# Substitutions in a minibinder against RuvC

The target, the bacterial crossover junction endodeoxyribonuclease RuvC: MRVLGIDPGSVTTGYGLVELRGDTLHAVTFGAITTQAGLPFAQRLLRIHQELRTLLTRARPDCAAVEAVFFARNVQSALRLGQARGVALLALAEEKVEIHEYSALEVKQAVTSYGHAAKGQVQEMVRLLLGLAEAPSPVDAADALAVAICHHHAARLKARLRER

The starting design, a 75-residue minibinder: ESLDEMERRYERMSSAERRAFLRRLIRRHERAARRNPRKRHRYREVVGFIRKEQGLPDMLGNILYTLMARVRAVQ

The two are predicted to dock like this:
Amino acid sequence: MRVLGIDPGSVTTGYGLVELRGDTLHAVTFGAITTQAGLPFAQRLLRIHQELRTLLTRARPDCAAVEAVFFARNVQSALRLGQARGVALLALAEEKVEIHEYSALEVKQAVTSYGHAAKGQVQEMVRLLLGLAEAPSPVDAADALAVAICHHHAARLKARLRER
Amino acid sequence: ESLDEMERRYERMSSAERRAFLRRLIRRHERAARRNPRKRHRYREVVGFIRKEQGLPDMLGNILYTLMARVRAVQ
């Protein structure tokens, strides 16, 4: 099963494709879509959409995992984040990719211990869980990989409960 | 013991039991690392992480499962 994690952002949108092979998770591809801050916002949204459509055509994931939480310091940031996230959801729907949503807390709990406060823990945990030689970069790509891992963990638990 | 059985057993443990279990797991894999040079790096990374988490008894069974799957994987 191949899960595409997406970490939407108006400046940088992270992505990470994680494949389950046997009992082991593998990072197939990951990176970030970066837009120019000087462009009109609609042009930045167009860039995100175009890059995601291209990625989906190449990656052909079985499903996608997207973070569901909107936490922003102010209304304008919340609106811009929501718009970027909406563009990502649109691209997934256009390509008929099944969408699973996870809160920031669910994602964090899937890749870190609850209550652990160490900086960079998500990047290091993603490295360990996926068996990478170096912590994935940029941070947005690591966050997207974490969302994909979160879904793999949730899907395994769901399958285990059904065997009962 | 399968990974699923280990995870279920771990999830039923108290905090003290989890710490004891993780300590035993560390010793086992340190010995295994000495005996299997091809997997030595992998064992040392997993062991190093588990040592950090011994003071954090809330390490989730999903994380333990995924780390141990990598340790057990055949190259």

The site on RuvC had a largely hydrophobic centre, formed by L25, A110, V111, M125, L128 and L129. Around it lay the acidic D23, the polar S113 and H153, and the basic R127, R156 and R160. The binder laid helix 4 across the centre, with helix 3 beside target M125 and R127 and helix 1 facing target R156 and R160.

All structures and binding effects here came from computation rather than measurement. Each candidate was made from, and compared with, the working design, meaning the best one up to that point.

## A73->L

Relative to the working design, A73->L made the predicted interaction much weaker. The alanine, on helix 4, only grazed target T24, and the leucine variant could not be placed reliably on RuvC. So light a contact explained little, though there may have been no room for a larger side chain.

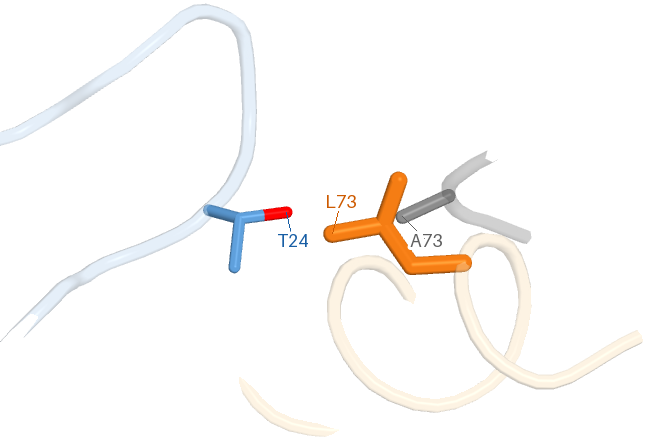
A73->L beside target T24, with the old side chain gray, the new one orange and the target blue. The close-ups each come from a single predicted structure, whose polar contacts are dashed; some don't hold up in repeat predictions, and the text doesn't count them.

## Y65->E

With Y65->E, the binder was predicted to grip RuvC far less well. The tyrosine on helix 4 had hydrogen-bonded to target D23 and rested against target R156. No trustworthy arrangement emerged for glutamate, which removed the ring and may have set one negative charge against another at D23.

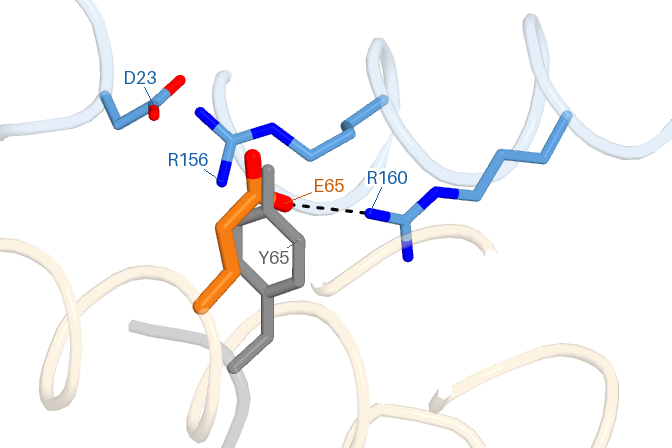
Y65->E with target D23, R156 and R160.

## R70->V

The candidate carrying R70->V underperformed the working design in the calculations. From helix 4, the arginine had hydrogen-bonded to the backbone of target L25 and L130 and lain against L130 and G131. Valine's short side chain could supply neither the bonds nor the reach, and the binding geometry became uncertain.

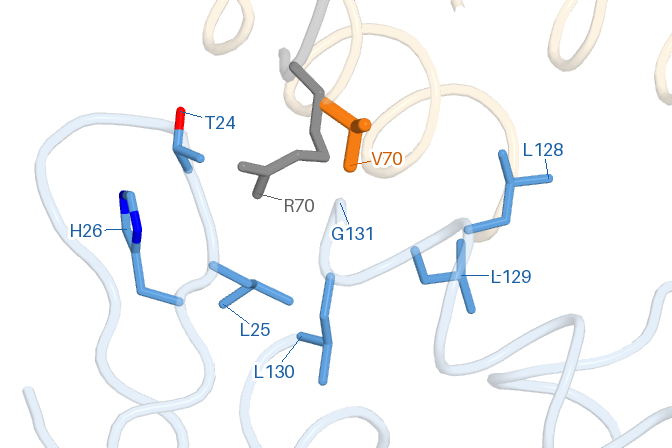
R70->V with target T24 to H26 and L128 to G131.

## R70->L

The binder with R70->L was expected to bind less avidly than the working design. Leucine offered more hydrocarbon than valine, yet it too gave no dependable complex. The two results suggested that the arginine's hydrogen bonds to the target backbone mattered beyond simple packing.

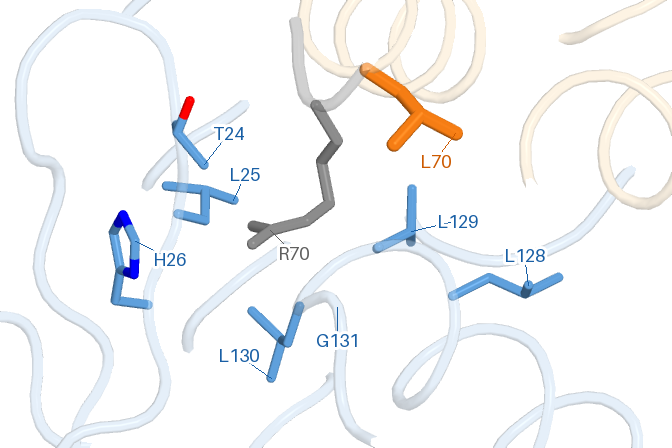
R70->L laid onto the earlier pose, near target L25, L130 and G131.

## L3->T + F49->I

Compared with the working design, L3->T + F49->I greatly weakened the modelled interaction. Binder L3 on helix 1 had only brushed target D23, while F49 on helix 3 sat against target M125. The new contacts could not be established. Losing the aromatic-methionine pairing seemed the likelier cause, but the two substitutions were not tested separately.

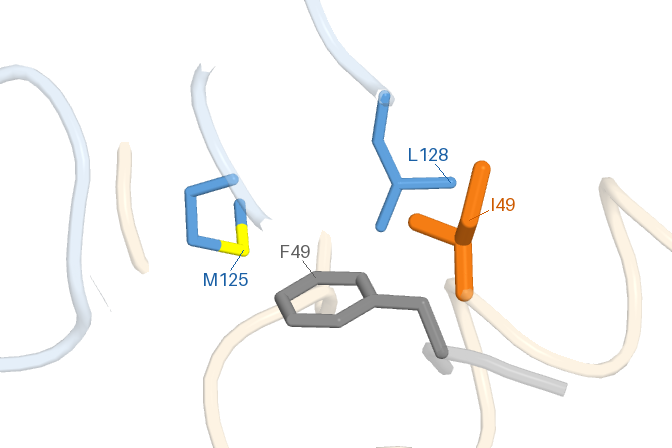
F49->I superimposed on the earlier pose, with target M125 and L128.

## E7->W + I63->N

With E7->W + I63->N, the predicted grip was far worse. Binder E7 on helix 1 had formed salt bridges with target R156 and R160, and I63 on helix 4 had nestled against target A110, V111 and T112. The candidate found no convincing position. Either the lost charge or a polar amide in a nonpolar spot could have been responsible.

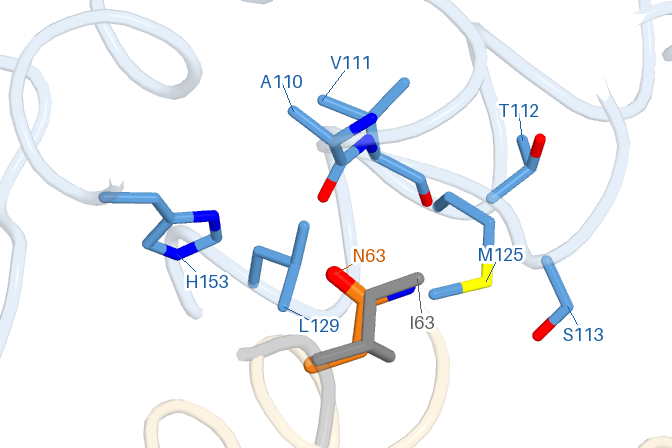
I63->N among target A110 to S113, M125, L129 and H153.

## E45->Y

Assessed computationally, E45->Y fell far short of the working design. The glutamate on helix 3 had paired with target R127 and leaned on target L128. Tyrosine's contacts remained unclear, but its neutral ring could not replace the salt bridge, a plausible reason for the loss.

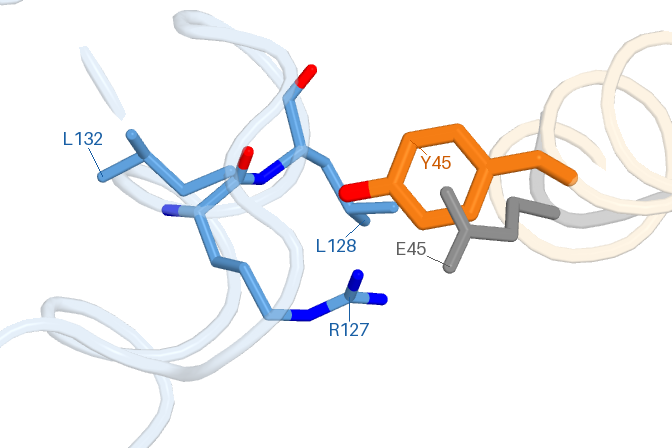
E45->Y laid onto the earlier pose, with target R127, L128 and L132.

## M59->S

The binder with M59->S was expected to bind much less avidly. The methionine on helix 4 had made only glancing contact with target S113, and the serine variant had no well-defined placement. The contacts did not account for so large a drop.

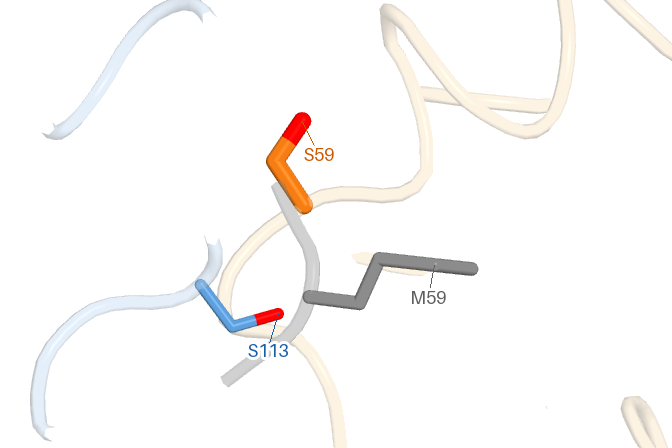
M59->S overlaid on the earlier pose, beside target S113.

## E45->Y + D58->M

Relative to the working design, E45->Y + D58->M made the computed interaction much weaker. Binder D58 on helix 4 had no persistent partner on RuvC, and the candidate's orientation was unresolved. E45->Y, which removed the salt bridge to target R127, had already done badly alone, and the methionine evidently did not rescue it.

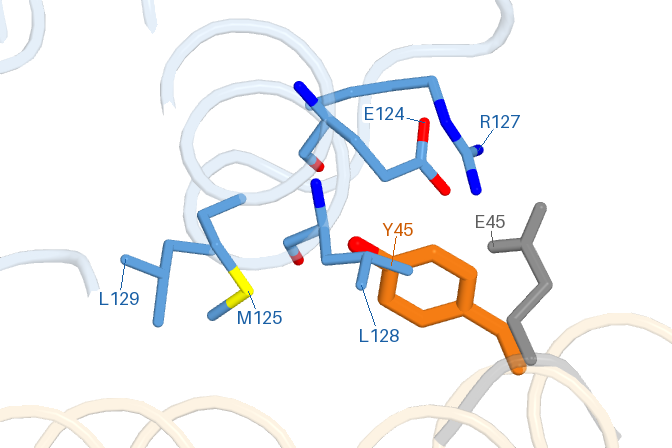
E45->Y laid onto the earlier pose, with target E124, M125 and R127 to L129.

## E53->N

With E53->N, the binder was predicted to grip RuvC better. The glutamate on helix 3 had touched and hydrogen-bonded to target S113, whereas asparagine held no consistent contact in this model. The contacts therefore did not explain the gain, although a shorter, neutral side chain may have been easier to accommodate. This candidate became the working design.

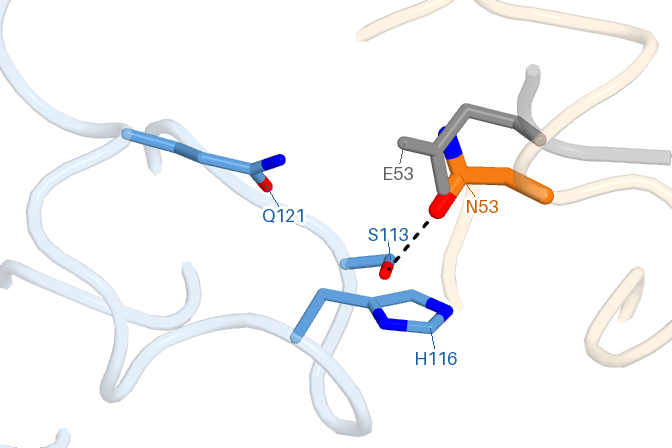
E53->N with target S113, H116 and Q121.

## F49->D

The candidate with F49->D badly underperformed the new working design in the prediction. A carboxylate replaced the ring that had covered target M125, and no reliable complex resulted. Burying charge against methionine is costly, and the result, like the earlier pair containing F49->I, was consistent with a preference for an aromatic ring.

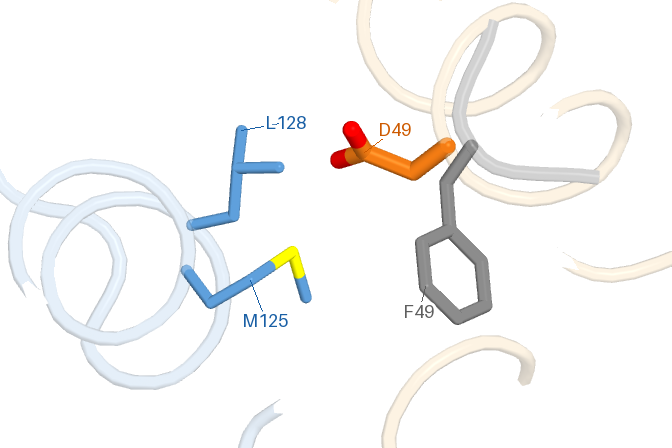
F49->D superimposed on the earlier pose, with target M125 and L128.

## T66->V

The binder with T66->V was expected to bind far less avidly. The threonine on helix 4 had contacted target L129 and hydrogen-bonded to target H153, while the valine variant could not be positioned with any certainty. Valine has nearly the same shape, with a methyl in place of the hydroxyl, which pointed to the hydrogen bond as the important loss.

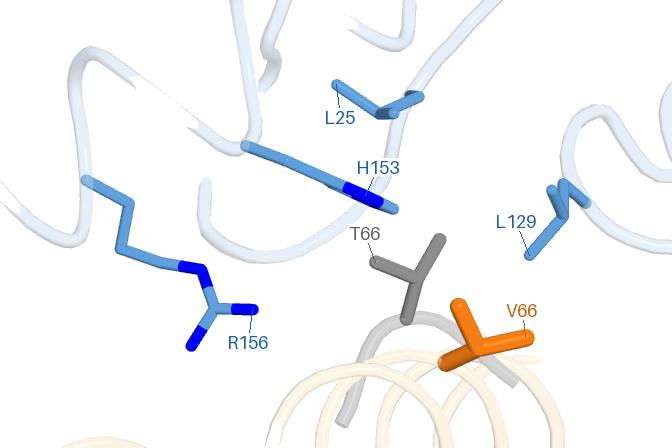
T66->V laid onto the earlier pose, with target L25, L129, H153 and R156.

## A69->Y

Against the working design, A69->Y made the predicted interaction much weaker. The alanine on helix 4 had fitted directly against target D23. Tyrosine left the binding mode in doubt, probably because its ring was too bulky for so close an approach.

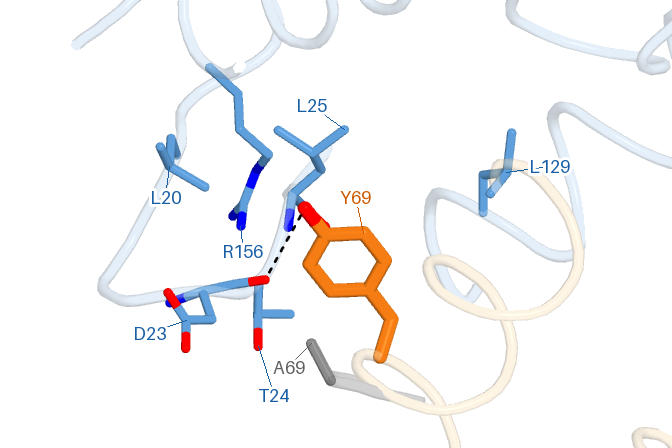
A69->Y near target L20, D23 to L25, L129 and R156.

## Y65->F

With Y65->F, the modelled grip improved. Phenylalanine gave up the hydrogen bond to target D23 and only skimmed target R156. Elsewhere, binder D4 gained a salt bridge to target R160, binder E7 settled against that arginine, and binder T66 gained a hydrogen bond to R156.

The hydroxyl was thus dispensable, and removing it may have let the binder seat better. In that light, Y65->E more likely suffered from the lost ring or the added charge. F65 joined N53 in the working design.

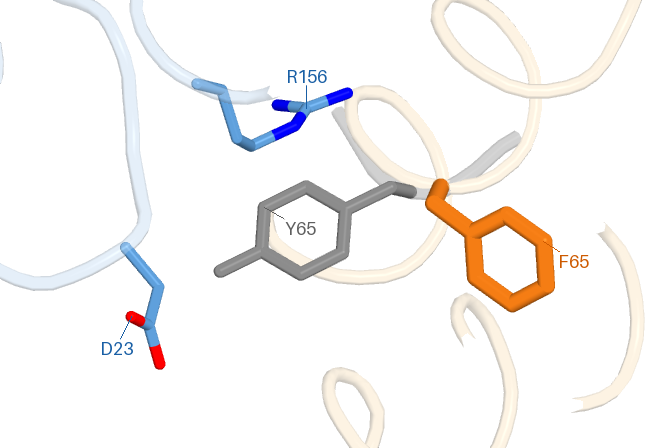
Y65->F with target D23 and R156.

## I63->K

In the calculations, I63->K performed far below the working design. The isoleucine had packed along target A110 to S113, and lysine yielded no credible placement. This time position 63 changed alone, and the likely penalty was putting a charge where a branched hydrocarbon had fitted.

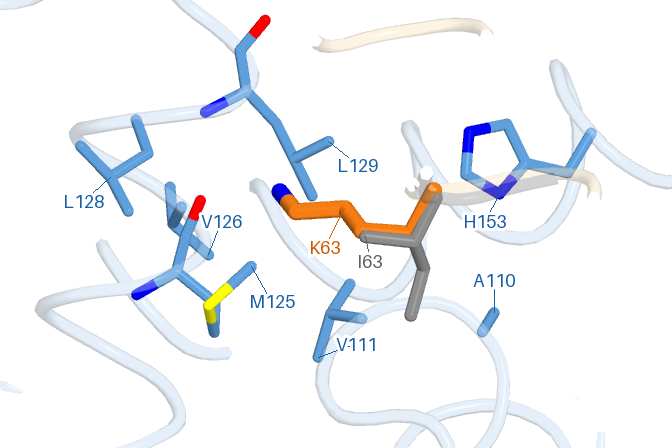
I63->K overlaid on the earlier pose, near target A110, V111, M125 and L129.

## E11->D + L56->N

The binder with E11->D + L56->N was expected to bind more avidly than the working design. On helix 1, the shorter aspartate kept the salt bridge to target R160. In a binder loop, L56 had rested on target Y114, whereas asparagine just brushed target S113.

Binder D4 lost its salt bridge to R160, but binder R8 also no longer held its positive charge close to that arginine. Reduced repulsion may have helped, though neither substitution could be credited alone. Both were carried forward.

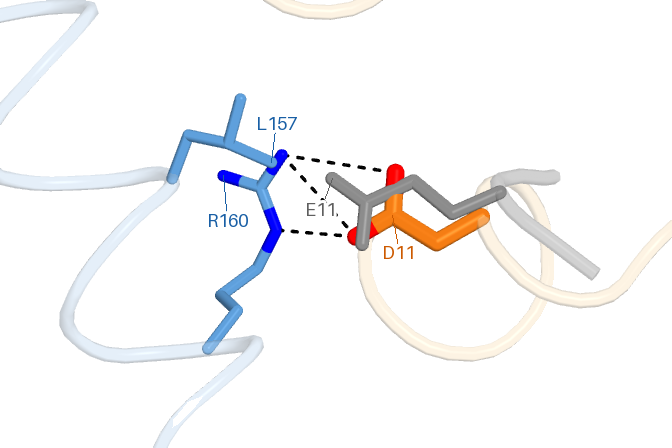
E11->D with target L157 and R160.

## T66->D

Relative to the working design, T66->D made the computed interaction much weaker. Threonine had packed against target L25 and L129 and hydrogen-bonded to target H153 and R156. Aspartate kept the L129 and H153 contacts and formed a salt bridge with R156, but lost L25.

Binder D4 regained its bridge to target R160 and binder N56 met target Y114, while the repulsion between binder R8 and R160 returned. The added salt bridges presumably could not repay the cost of burying a carboxylate beside leucines, and the substitution was not kept.

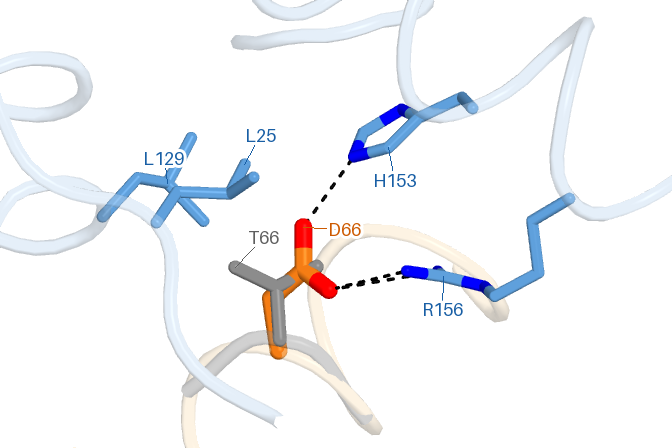
T66->D with target L25, L129, H153 and R156.

## The resulting design and what RuvC wants

The best design overall carried E11->D + E53->N + L56->N + Y65->F: ESLDEMERRYDRMSSAERRAFLRRLIRRHERAARRNPRKRHRYREVVGFIRKNQGNPDMLGNILFTLMARVRAVQ

It was predicted to bind far better than the start, with a confidently modelled interface. In that complex, binder N53 did hydrogen-bond to target S113, and binder R8 bonded to the backbone of target R160 and paired with target E163.

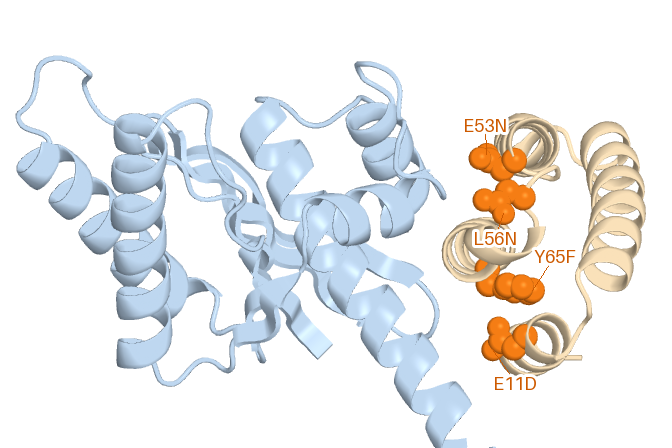
The whole final complex, with RuvC pale blue, the binder pale orange and side chains that differ from the start as orange spheres.

The predictions favored an interface carried by binder helix 4, with hydrophobic I63 against target A110 to S113 and L67, which was never varied, against target L128 and L129. Position 66 did best as threonine, combining packing with a neutral hydroxyl for target H153, and position 70 as arginine, reaching the target backbone. Alanine was preferred at binder positions 69 and 73, and phenylalanine at 65.

On the flanks, the predictions favored binder F49 over target M125, acidic E45 opposite target R127, and neutral N53 near target S113. The best design also kept acids at 7 and 11 facing the target's R156 and R160 patch. The changes to avoid were charge at 49, 63, 65 or 66, bulk at 69 or 73, loss of the polar groups at 45, 66 or 70, and, for reasons the contacts left open, trimming M59 to serine.